Client: A phenylalanine stands out as the only aromatic residue at this mostly helical site on FliS, a flagellar secretion chaperone from Nitrospirota. My binder is a nanobody, numbered sequentially along its chain.

Target: MKNEAVTQYRENNIASASPEETVLMLYNGAIKFLRDALGEVGRNTENKIILIDKSLKIIEYLQSCLNMEKGGEIAHNLNDLYDYIMVQITRANFKNDATMINEVIRLLLPIRDAWAEICRKGSRKPSPLPYGGKSEEAQSTKKIAVSV

Starting nanobody: QVQLVESGGGSVQAGGSLRLSCAASGYTSSITGYGWFRQAPGKEREGVAALNTRAGITYYADSVKGRFTVSLDNAKNTVYLQMNSLKPEDTALYYCAAAVGKGKYAVFYVNNAYWGQGTQVTVSA

Predicted structure:
């Protein structure tokens, strides 16, 4: 992700991505940072913490984009789930616990798979269920403090 | 900038109690959480207890759970660590940390937190 070629590719793809594709890319990014952090457990504690923080910031952004007024029960349920996930991320980071990091990944995967299914069907729907009417398209890199 | 001043360290016999204080000043509105860390000679710094101020959540290392309590006086921007039933293995230099950021949850690392100078806790057998 910090590679110049990869960064340029992502910027070009983000500019053309649908809202659904943007959400999927954010889930994939959060999971990737957590998986990279697993590789740092017991090797580079500071880098592990930074990678988990990048994942945390993506989840915070996803939560901030929820349409709580128009997204109904699904938006409220996702909001609560994101709170739980972010609590578990911060606990995993504080305890330096690889098992807890894996548990967070297992919670994220089904949600990511659901978005991948939406994207594979190939149509831009009028607002993804809980994110319609509020989220800004293709603005993920502006709001996520992944580069610090 | 955020500045942190620890106090309350000292010497105590095993089974005793101490209360550490950490007063924060400066841009305290940017603080997402406070943490207590400790480092014994020859060991890595480890997390002891932390409080996530915006989420209202506390964390404890397994070795201190049930014996230590972290709390915050928000009006004074002062975080406390009440340490009960102290053991010789609790001997360490204790650091207060303040994580800063825009998010709801605190993550502590060198570039994302302010650190105090530390206060020594010594527990004799």
């Amino acid at each position: 992700m910090k590679n110049e070629a990869v960064t340029q590719y992502r910027e070009n793809n983000i500019a053309s991505a649908s809202p659904e594709e943007t959400v999927l890319m954010l889930y994939n990014g959060a999971i990737k940072f957590l998986r990279d952090a697993l590789g740092e457990v017991g090797r580079n504690t500071e880098n592990k913490i930074i990678l988990i923080d990048k994942s945390l910031k993506i989840i915070e952004y996803l939560q901030s984009c929820l349409n709580m007024e128009k997204g109904g029960e699904i938006a409220h349920n996702l909001n609560d789930l994101y709170d739980y996930i972010m609590v578990q991320i911060t606990r995993a980071n504080f305890k330096n616990d690889a098992t807890m990091i894996n548990e967070v990944i297992r919670l994220l995967l089904p949600i990511r798979d659901a978005w991948a299914e939406i994207c594979r069907k190939g149509s831009r729907k009028p607002s993804p269920l809980p994110y319609g009417g509020k989220s800004e398209e293709a603005q993920s890199t502006k709001k996520i403090a992944v580069s610090v | 900038q955020v500045q942190l001043v620890e106090s309350g360290g000292g010497s105590v016999q095993a089974g005793g109690s101490l209360r550490l204080s950490c007063a924060a000043s400066g841009y305290t509105s940017s603080i997402t959480g406070y943490g207590w860390f400790r480092q014994a000679p020859g060991k890595e710094r480890e997390g002891v207890a932390a409080l996530n101020t915006r989420a209202g959540i506390t964390y404890y290392a397994d070795s201190v759970k049930g014996r230590f309590t972290v709390s915050l006086d928000n009006a004074k921007n002062t975080v406390y660590l009440q340490m009960n039933s102290l053991k010789p293995e609790d001997t360490a230099l204790y650091y207060c940390a303040a994580a800063v950021g825009k998010g709801k949850y605190a993550v502590f690392y060198v570039n994302n937190a302010y650190w105090g100078q530390g206060t020594q806790v010594t527990v004799s057998a």

Consultant: That is the target's Phe94, which meets the binder's Phe37, Ala50 and Tyr59. All structures and outcomes here come from computation, with no experimental test.

Client: Take the binder's glycine 103 to arginine, in CDR3. The glycine only grazes the target's Glu60.

Consultant: Predicted binding is much stronger, so this becomes the best design so far. Arg103 forms salt bridges with the target's Asp53 and Glu60, which probably outweigh the like charge of its neighbour on the target, Lys57.

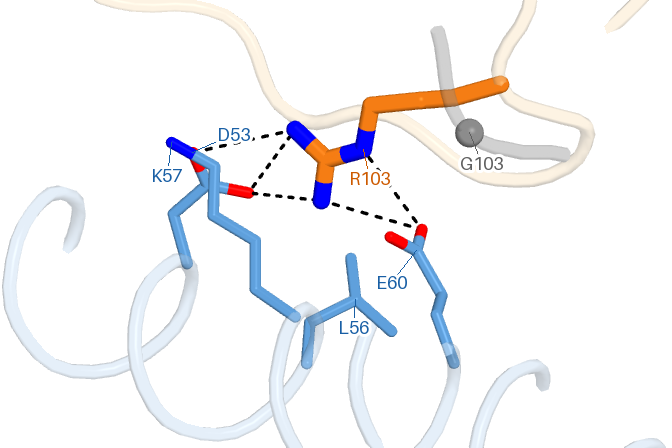
Glycine 103 to arginine near Asp53, Lys57 and Glu60, with the old side chain gray, the new one orange and target residues blue. Each close-up shows one of several predicted models, with close polar atoms joined by dashes; the text counts only contacts that most of the models share.

Client: What about tyrosine 59 to leucine, in CDR2, with tyrosine 105 to histidine, in CDR3? Tyr59 contacts the target's Thr90, Arg91 and Phe94; Tyr105 lies against Leu56, Met86 and Val87 and hydrogen-bonds to Asp83.

Consultant: The mutant scores far below the best design so far. No reliable binding pose emerges, and neither mutation can be blamed individually.

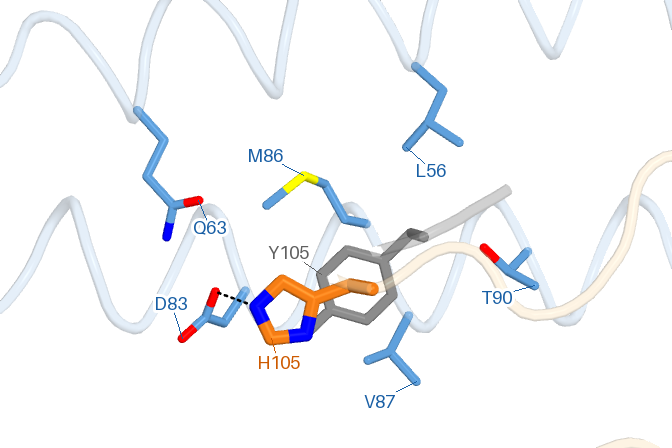
Tyrosine 105 to histidine, with the target's Leu56, Asp83, Met86 and Val87.

Client: And arginine 103 to serine? The arginine pairs with the target's Asp53 and Glu60.

Consultant: That is expected to reduce affinity sharply. The pose becomes uncertain, presumably because short, neutral serine cannot replace the salt bridges.

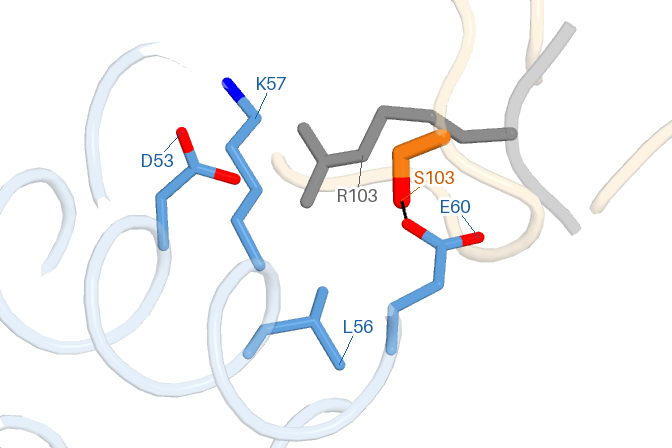
Arginine 103 to serine beside the target's Asp53, Lys57 and Glu60.

Client: Consider valine 107 to isoleucine with phenylalanine 108 to tyrosine, both in CDR3. Val107 touches the target's Ile49, Asp53 and Asn93; Phe108 just brushes Ile49.

Consultant: Predicted binding is much weaker. Ile107 meets the target's Leu56 and Asn93, Tyr108 finds no lasting partner, and the binder's Tyr59 loses its hydrogen bond to Thr90. The added bulk may shift the loop.

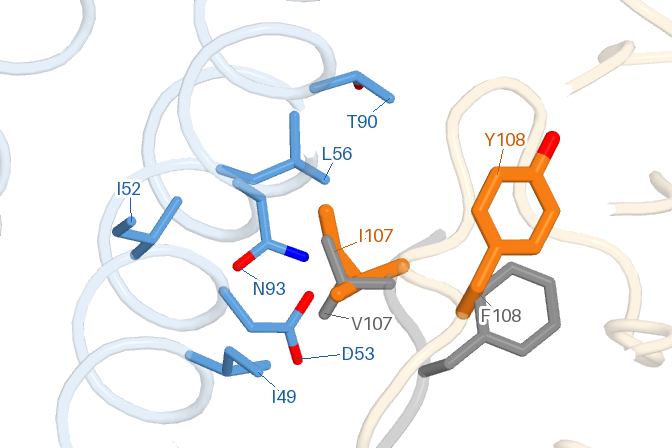
Valine 107 to isoleucine and phenylalanine 108 to tyrosine, near the target's Ile49, Asp53, Leu56 and Asn93.

Client: How about tyrosine 105 to arginine? The tyrosine covers the target's Leu56, Met86 and Val87 and bonds to Asp83.

Consultant: It scores far below the best design so far, with no dependable pose. Arginine could in principle pair with Asp83, but probably suits the hydrophobic patch less than an aromatic ring does.

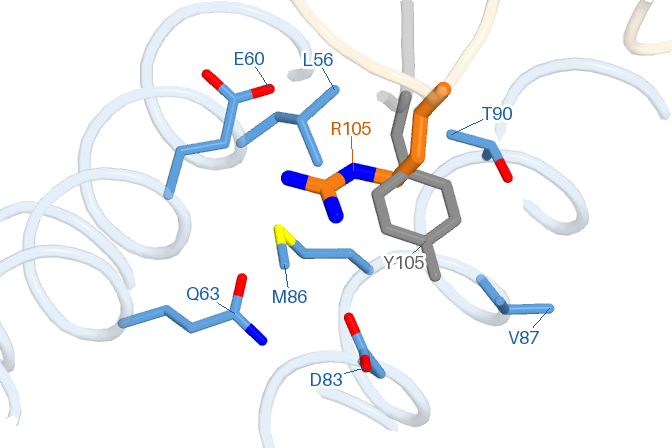
Tyrosine 105 to arginine, overlaid on the earlier pose, with the target's Leu56, Asp83, Met86 and Val87.

Client: Suppose valine 107 to isoleucine comes alone, where valine touches the target's Ile49, Asp53 and Asn93?

Consultant: Predicted binding is weaker, though less drastically than with the pair. Isoleucine reaches the target's Leu56 and Thr90, but the binder's Tyr105 loses Leu56 and Arg103 loses its packing against Glu60. The extra methyl may crowd its neighbours.

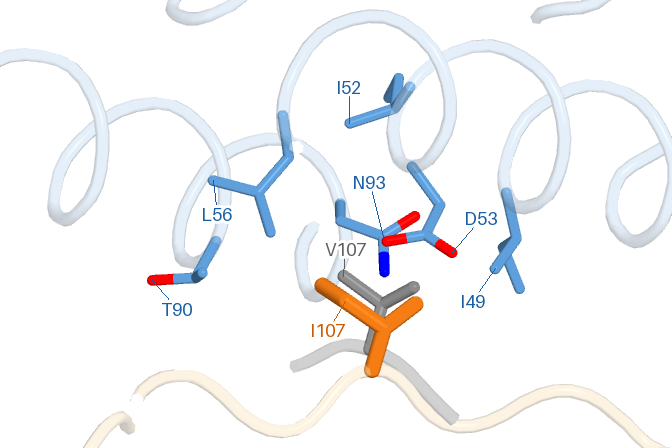
Valine 107 to isoleucine among the target's Asp53, Leu56, Thr90 and Asn93.

Client: And arginine 103 to tyrosine with phenylalanine 108 to methionine? The arginine bridges the target's Asp53 and Glu60, while the phenylalanine skims Ile49.

Consultant: Together they are expected to reduce affinity greatly, and the placement is unreliable. Losing the charge is a plausible cause, though methionine may contribute.

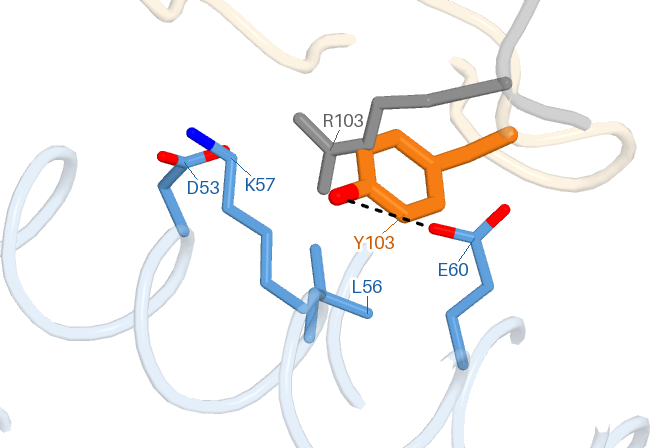
Arginine 103 to tyrosine near the target's Asp53, Lys57 and Glu60.

Client: What of tyrosine 109 to serine, in CDR3? The ring rests on the target's Ile49, Ile50 and Asp53, hydrogen-bonding to the aspartate.

Consultant: It scores about level, so the tyrosine stays. Serine makes only glancing contact with the target's Glu46 and Ile49, suggesting that the ring contributes less than its contacts imply.

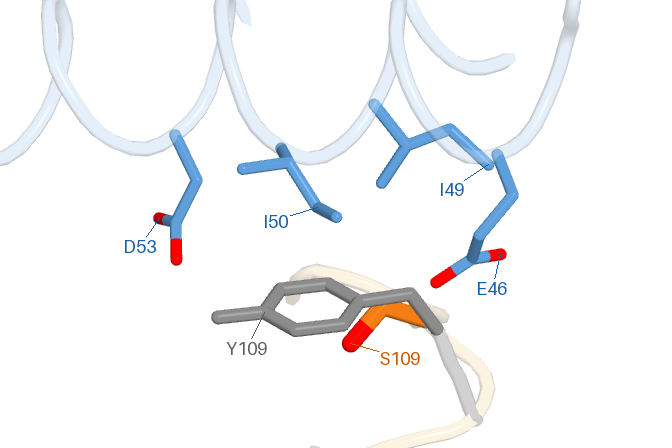
Tyrosine 109 to serine by the target's Glu46, Ile49, Ile50 and Asp53.

Client: Take tyrosine 59 to isoleucine. The tyrosine hydrogen-bonds to the target's Thr90 and leans on Arg91 and Phe94.

Consultant: This scores above the best design so far and replaces it. Isoleucine gives up the hydrogen bond but keeps the packing and adds the target's Lys95. The binder's Thr58 backbone now bonds to Arg91, and its Phe108 reaches Phe94. A compact hydrophobic side chain may let this region settle closer.

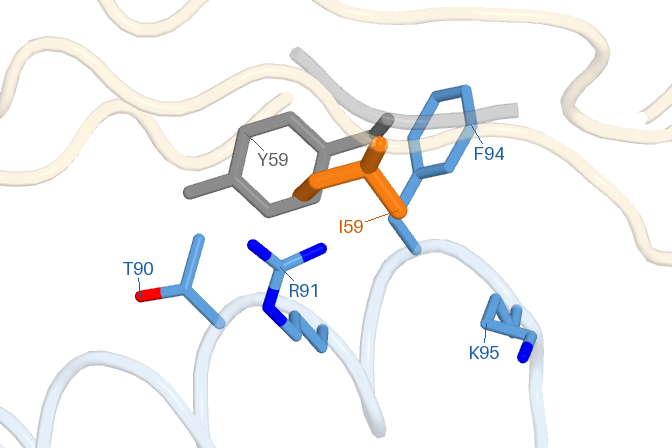
Tyrosine 59 to isoleucine against the target's Thr90, Arg91, Phe94 and Lys95.

Client: With Ile59 in place, what about arginine 103 to glycine? The arginine still engages the target's Asp53 and Glu60.

Consultant: Predicted binding is far weaker. Glycine holds no stable contact, and the binder's Phe108 leaves Phe94. Ile59 apparently cannot make up for the missing salt bridges.

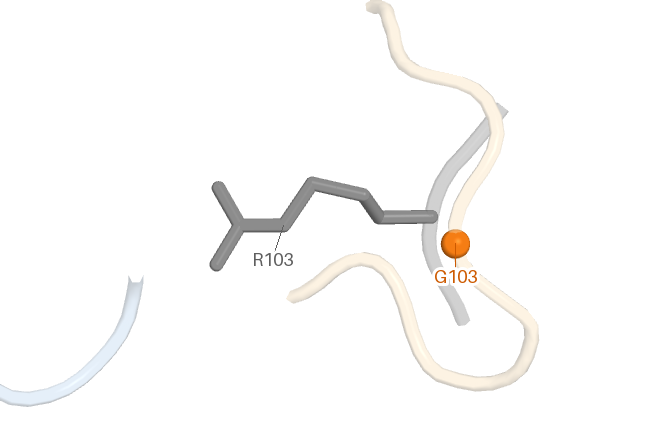
Arginine 103 to glycine, with the old binder overlaid on the new pose and no target residue near enough to draw.

Client: And isoleucine 59 to aspartate? The isoleucine sits against the target's Thr90, Arg91, Phe94 and Lys95.

Consultant: A large drop in affinity is expected. Aspartate gains a salt bridge to Arg91, but the binder's Thr58 and Phe108 lose their holds on Arg91 and Phe94. Placing a carboxylate against an aromatic ring probably costs more than the charge pair returns.

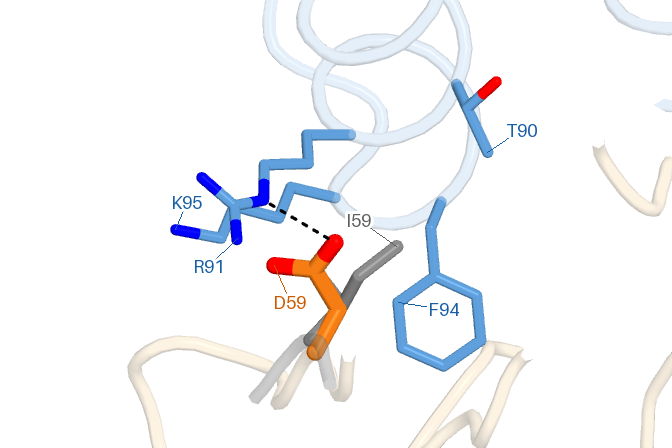
Isoleucine 59 to aspartate beside the target's Arg91 and Phe94.

Client: How does lysine 104 to tyrosine fare, in CDR3? The lysine forms a salt bridge with the target's Asp83.

Consultant: It scores far below the best design so far. No convincing pose appears, plausibly because the charge pair helps position the loop.

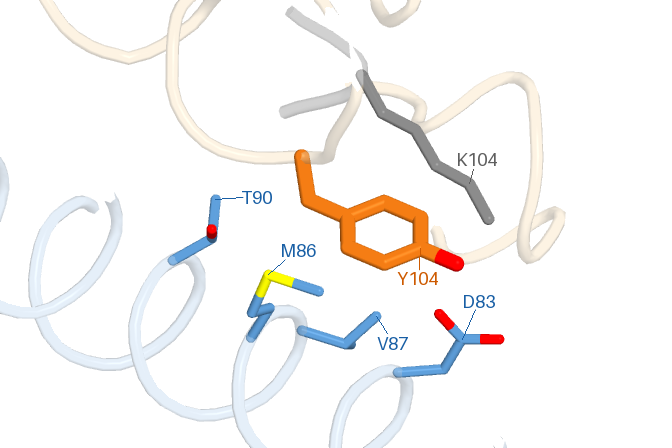
Lysine 104 to tyrosine near the target's Asp83, Met86 and Val87.

Client: Consider isoleucine 59 to valine with tyrosine 109 to phenylalanine. Ile59 contacts the target's Thr90, Arg91, Phe94 and Lys95; Tyr109 now touches Ile49 and Ile50.

Consultant: Predicted binding is much weaker. Valine keeps only Arg91 and Phe94, phenylalanine meets Ile49 and Asp53, and the binder's Val110 loses Glu46. Since serine is tolerated at 109, valine may be the culprit, but neither mutation is isolated.

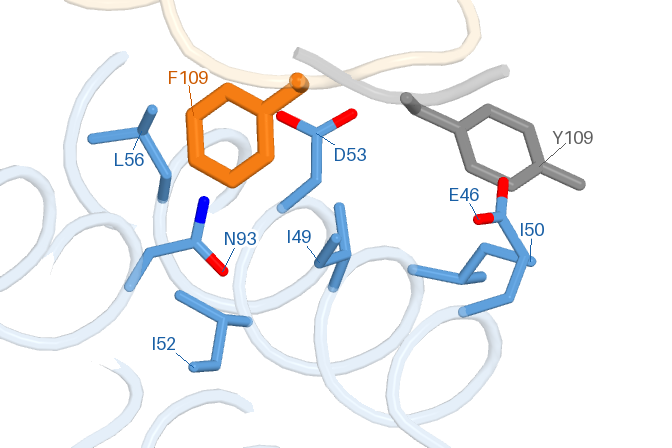
Tyrosine 109 to phenylalanine beside the target's Ile49, Ile50 and Asp53.

Client: What about valine 107 to lysine? The valine currently rests on the target's Asp53.

Consultant: That is expected to reduce affinity heavily, and the pose cannot be trusted. Despite the nearby acid, this spot may lack room for larger side chains, as isoleucine also suggests.

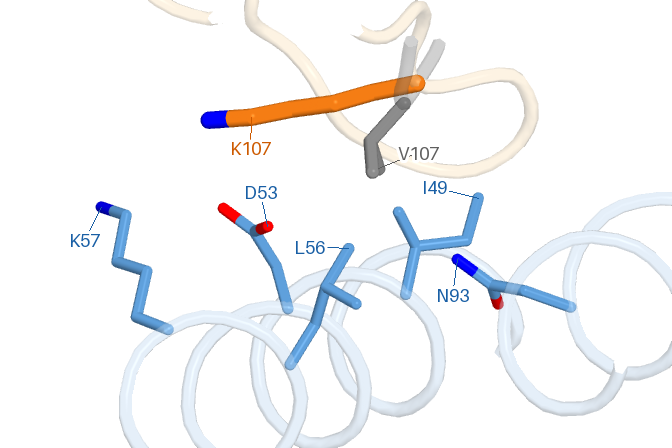
Valine 107 to lysine, overlaid on the earlier pose, near the target's Ile49, Asp53 and Leu56.

Client: And isoleucine 57 to tyrosine, in CDR2, with valine 110 to proline, in CDR3? They touch the target's Val87 and Glu46, respectively.

Consultant: The pair is expected to enhance affinity, and both are carried forward. Tyr57 keeps Val87 and hydrogen-bonds to the target's Thr90, which the binder's Ile59 releases. Pro110 keeps Glu46 and may stiffen the loop. Either could account for the gain.

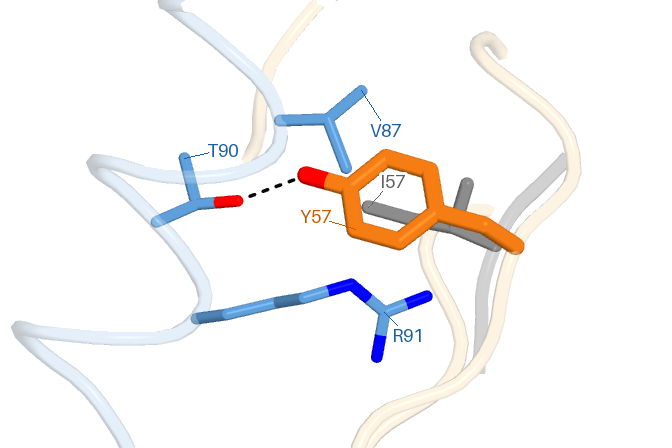
Isoleucine 57 to tyrosine with the target's Val87, Thr90 and Arg91.

Client: On this background, what does lysine 104 to tyrosine do? The lysine still pairs with the target's Asp83.

Consultant: Predicted binding is weaker, although a pose survives here. Tyrosine has no consistent partner, and extra packing elsewhere apparently cannot replace the salt bridge.

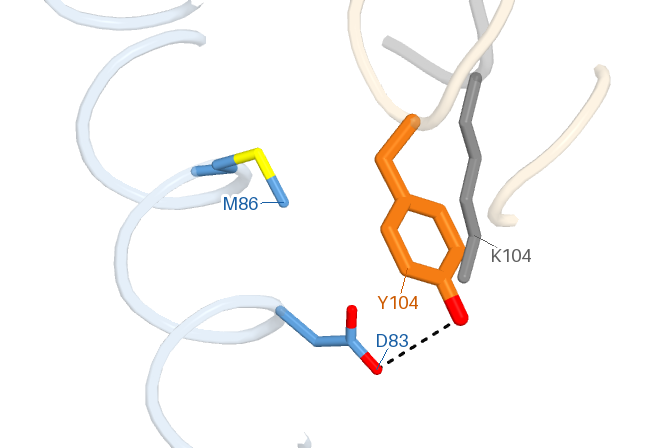
Lysine 104 to tyrosine by the target's Asp83 and Met86.

Client: How about isoleucine 59 to tyrosine? The isoleucine now touches the target's Arg91, Phe94 and Lys95.

Consultant: The mutant scores far below the best design so far. Tyrosine retains only Arg91, and the binder's Tyr57 loses its hydrogen bond to Thr90. The neighbouring rings may compete for space.

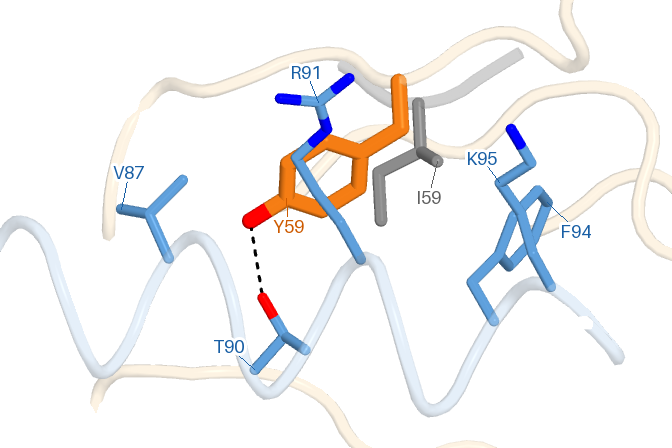
Isoleucine 59 to tyrosine near the target's Thr90, Arg91, Phe94 and Lys95.

Client: And threonine 58 to asparagine, in CDR2, with arginine 103 to lysine? The threonine's backbone bonds to the target's Arg91; the arginine spans Asp53 and Glu60.

Consultant: Predicted binding is weaker. Asparagine preserves the backbone bond, but lysine pairs only with Asp53. Arginine's broader charged group may be needed to reach Glu60 too, though an effect of asparagine cannot be excluded.

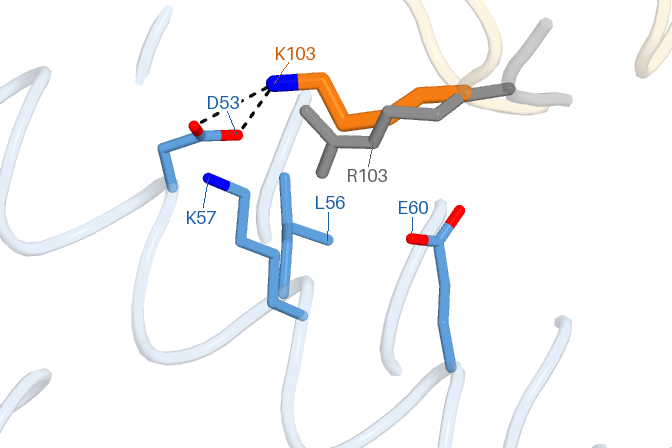
Arginine 103 to lysine with the target's Asp53, Lys57 and Glu60.

Client: Which design comes out best overall?

Consultant: The one carrying Tyr57, Ile59, Arg103 and Pro110. It scores far above the start, with a confidently modelled interface.

Its sequence: QVQLVESGGGSVQAGGSLRLSCAASGYTSSITGYGWFRQAPGKEREGVAALNTRAGYTIYADSVKGRFTVSLDNAKNTVYLQMNSLKPEDTALYYCAAAVGKRKYAVFYPNNAYWGQGTQVTVSA

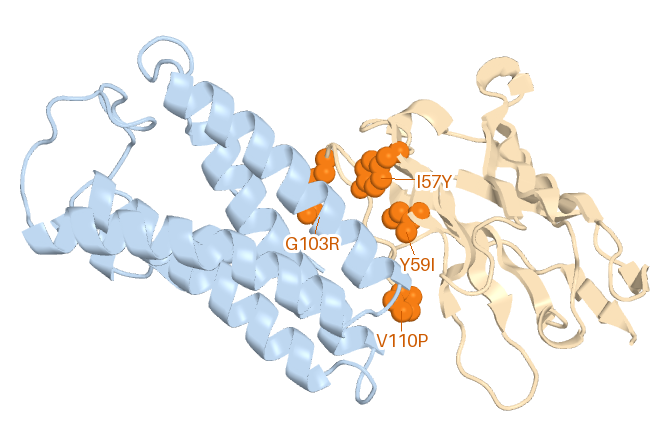
The final complex, with the target pale blue, the binder pale orange and side chains that differ from the start as orange spheres.

Client: So what does this target want from a binder?

Consultant: The predictions favor positive charges in CDR3: Arg103 for the target's Asp53 and Glu60, and Lys104 for Asp83. Beside them, they favor aromatic Tyr105 over the target's Met86 and Val87, and a small hydrophobic valine at 107. Around the target's Phe94, the binder does best with Ile59, joined by Phe37, Ala50 and Phe108. Tyr57 and Pro110 are favored as a pair, while position 109 tolerates serine. The predictions argue against removing the charge at 103 or 104, enlarging 107, placing tyrosine at 59 beside Tyr57, or trading hydrophobic packing at 59 or 105 for a charge, even with an opposite charge nearby.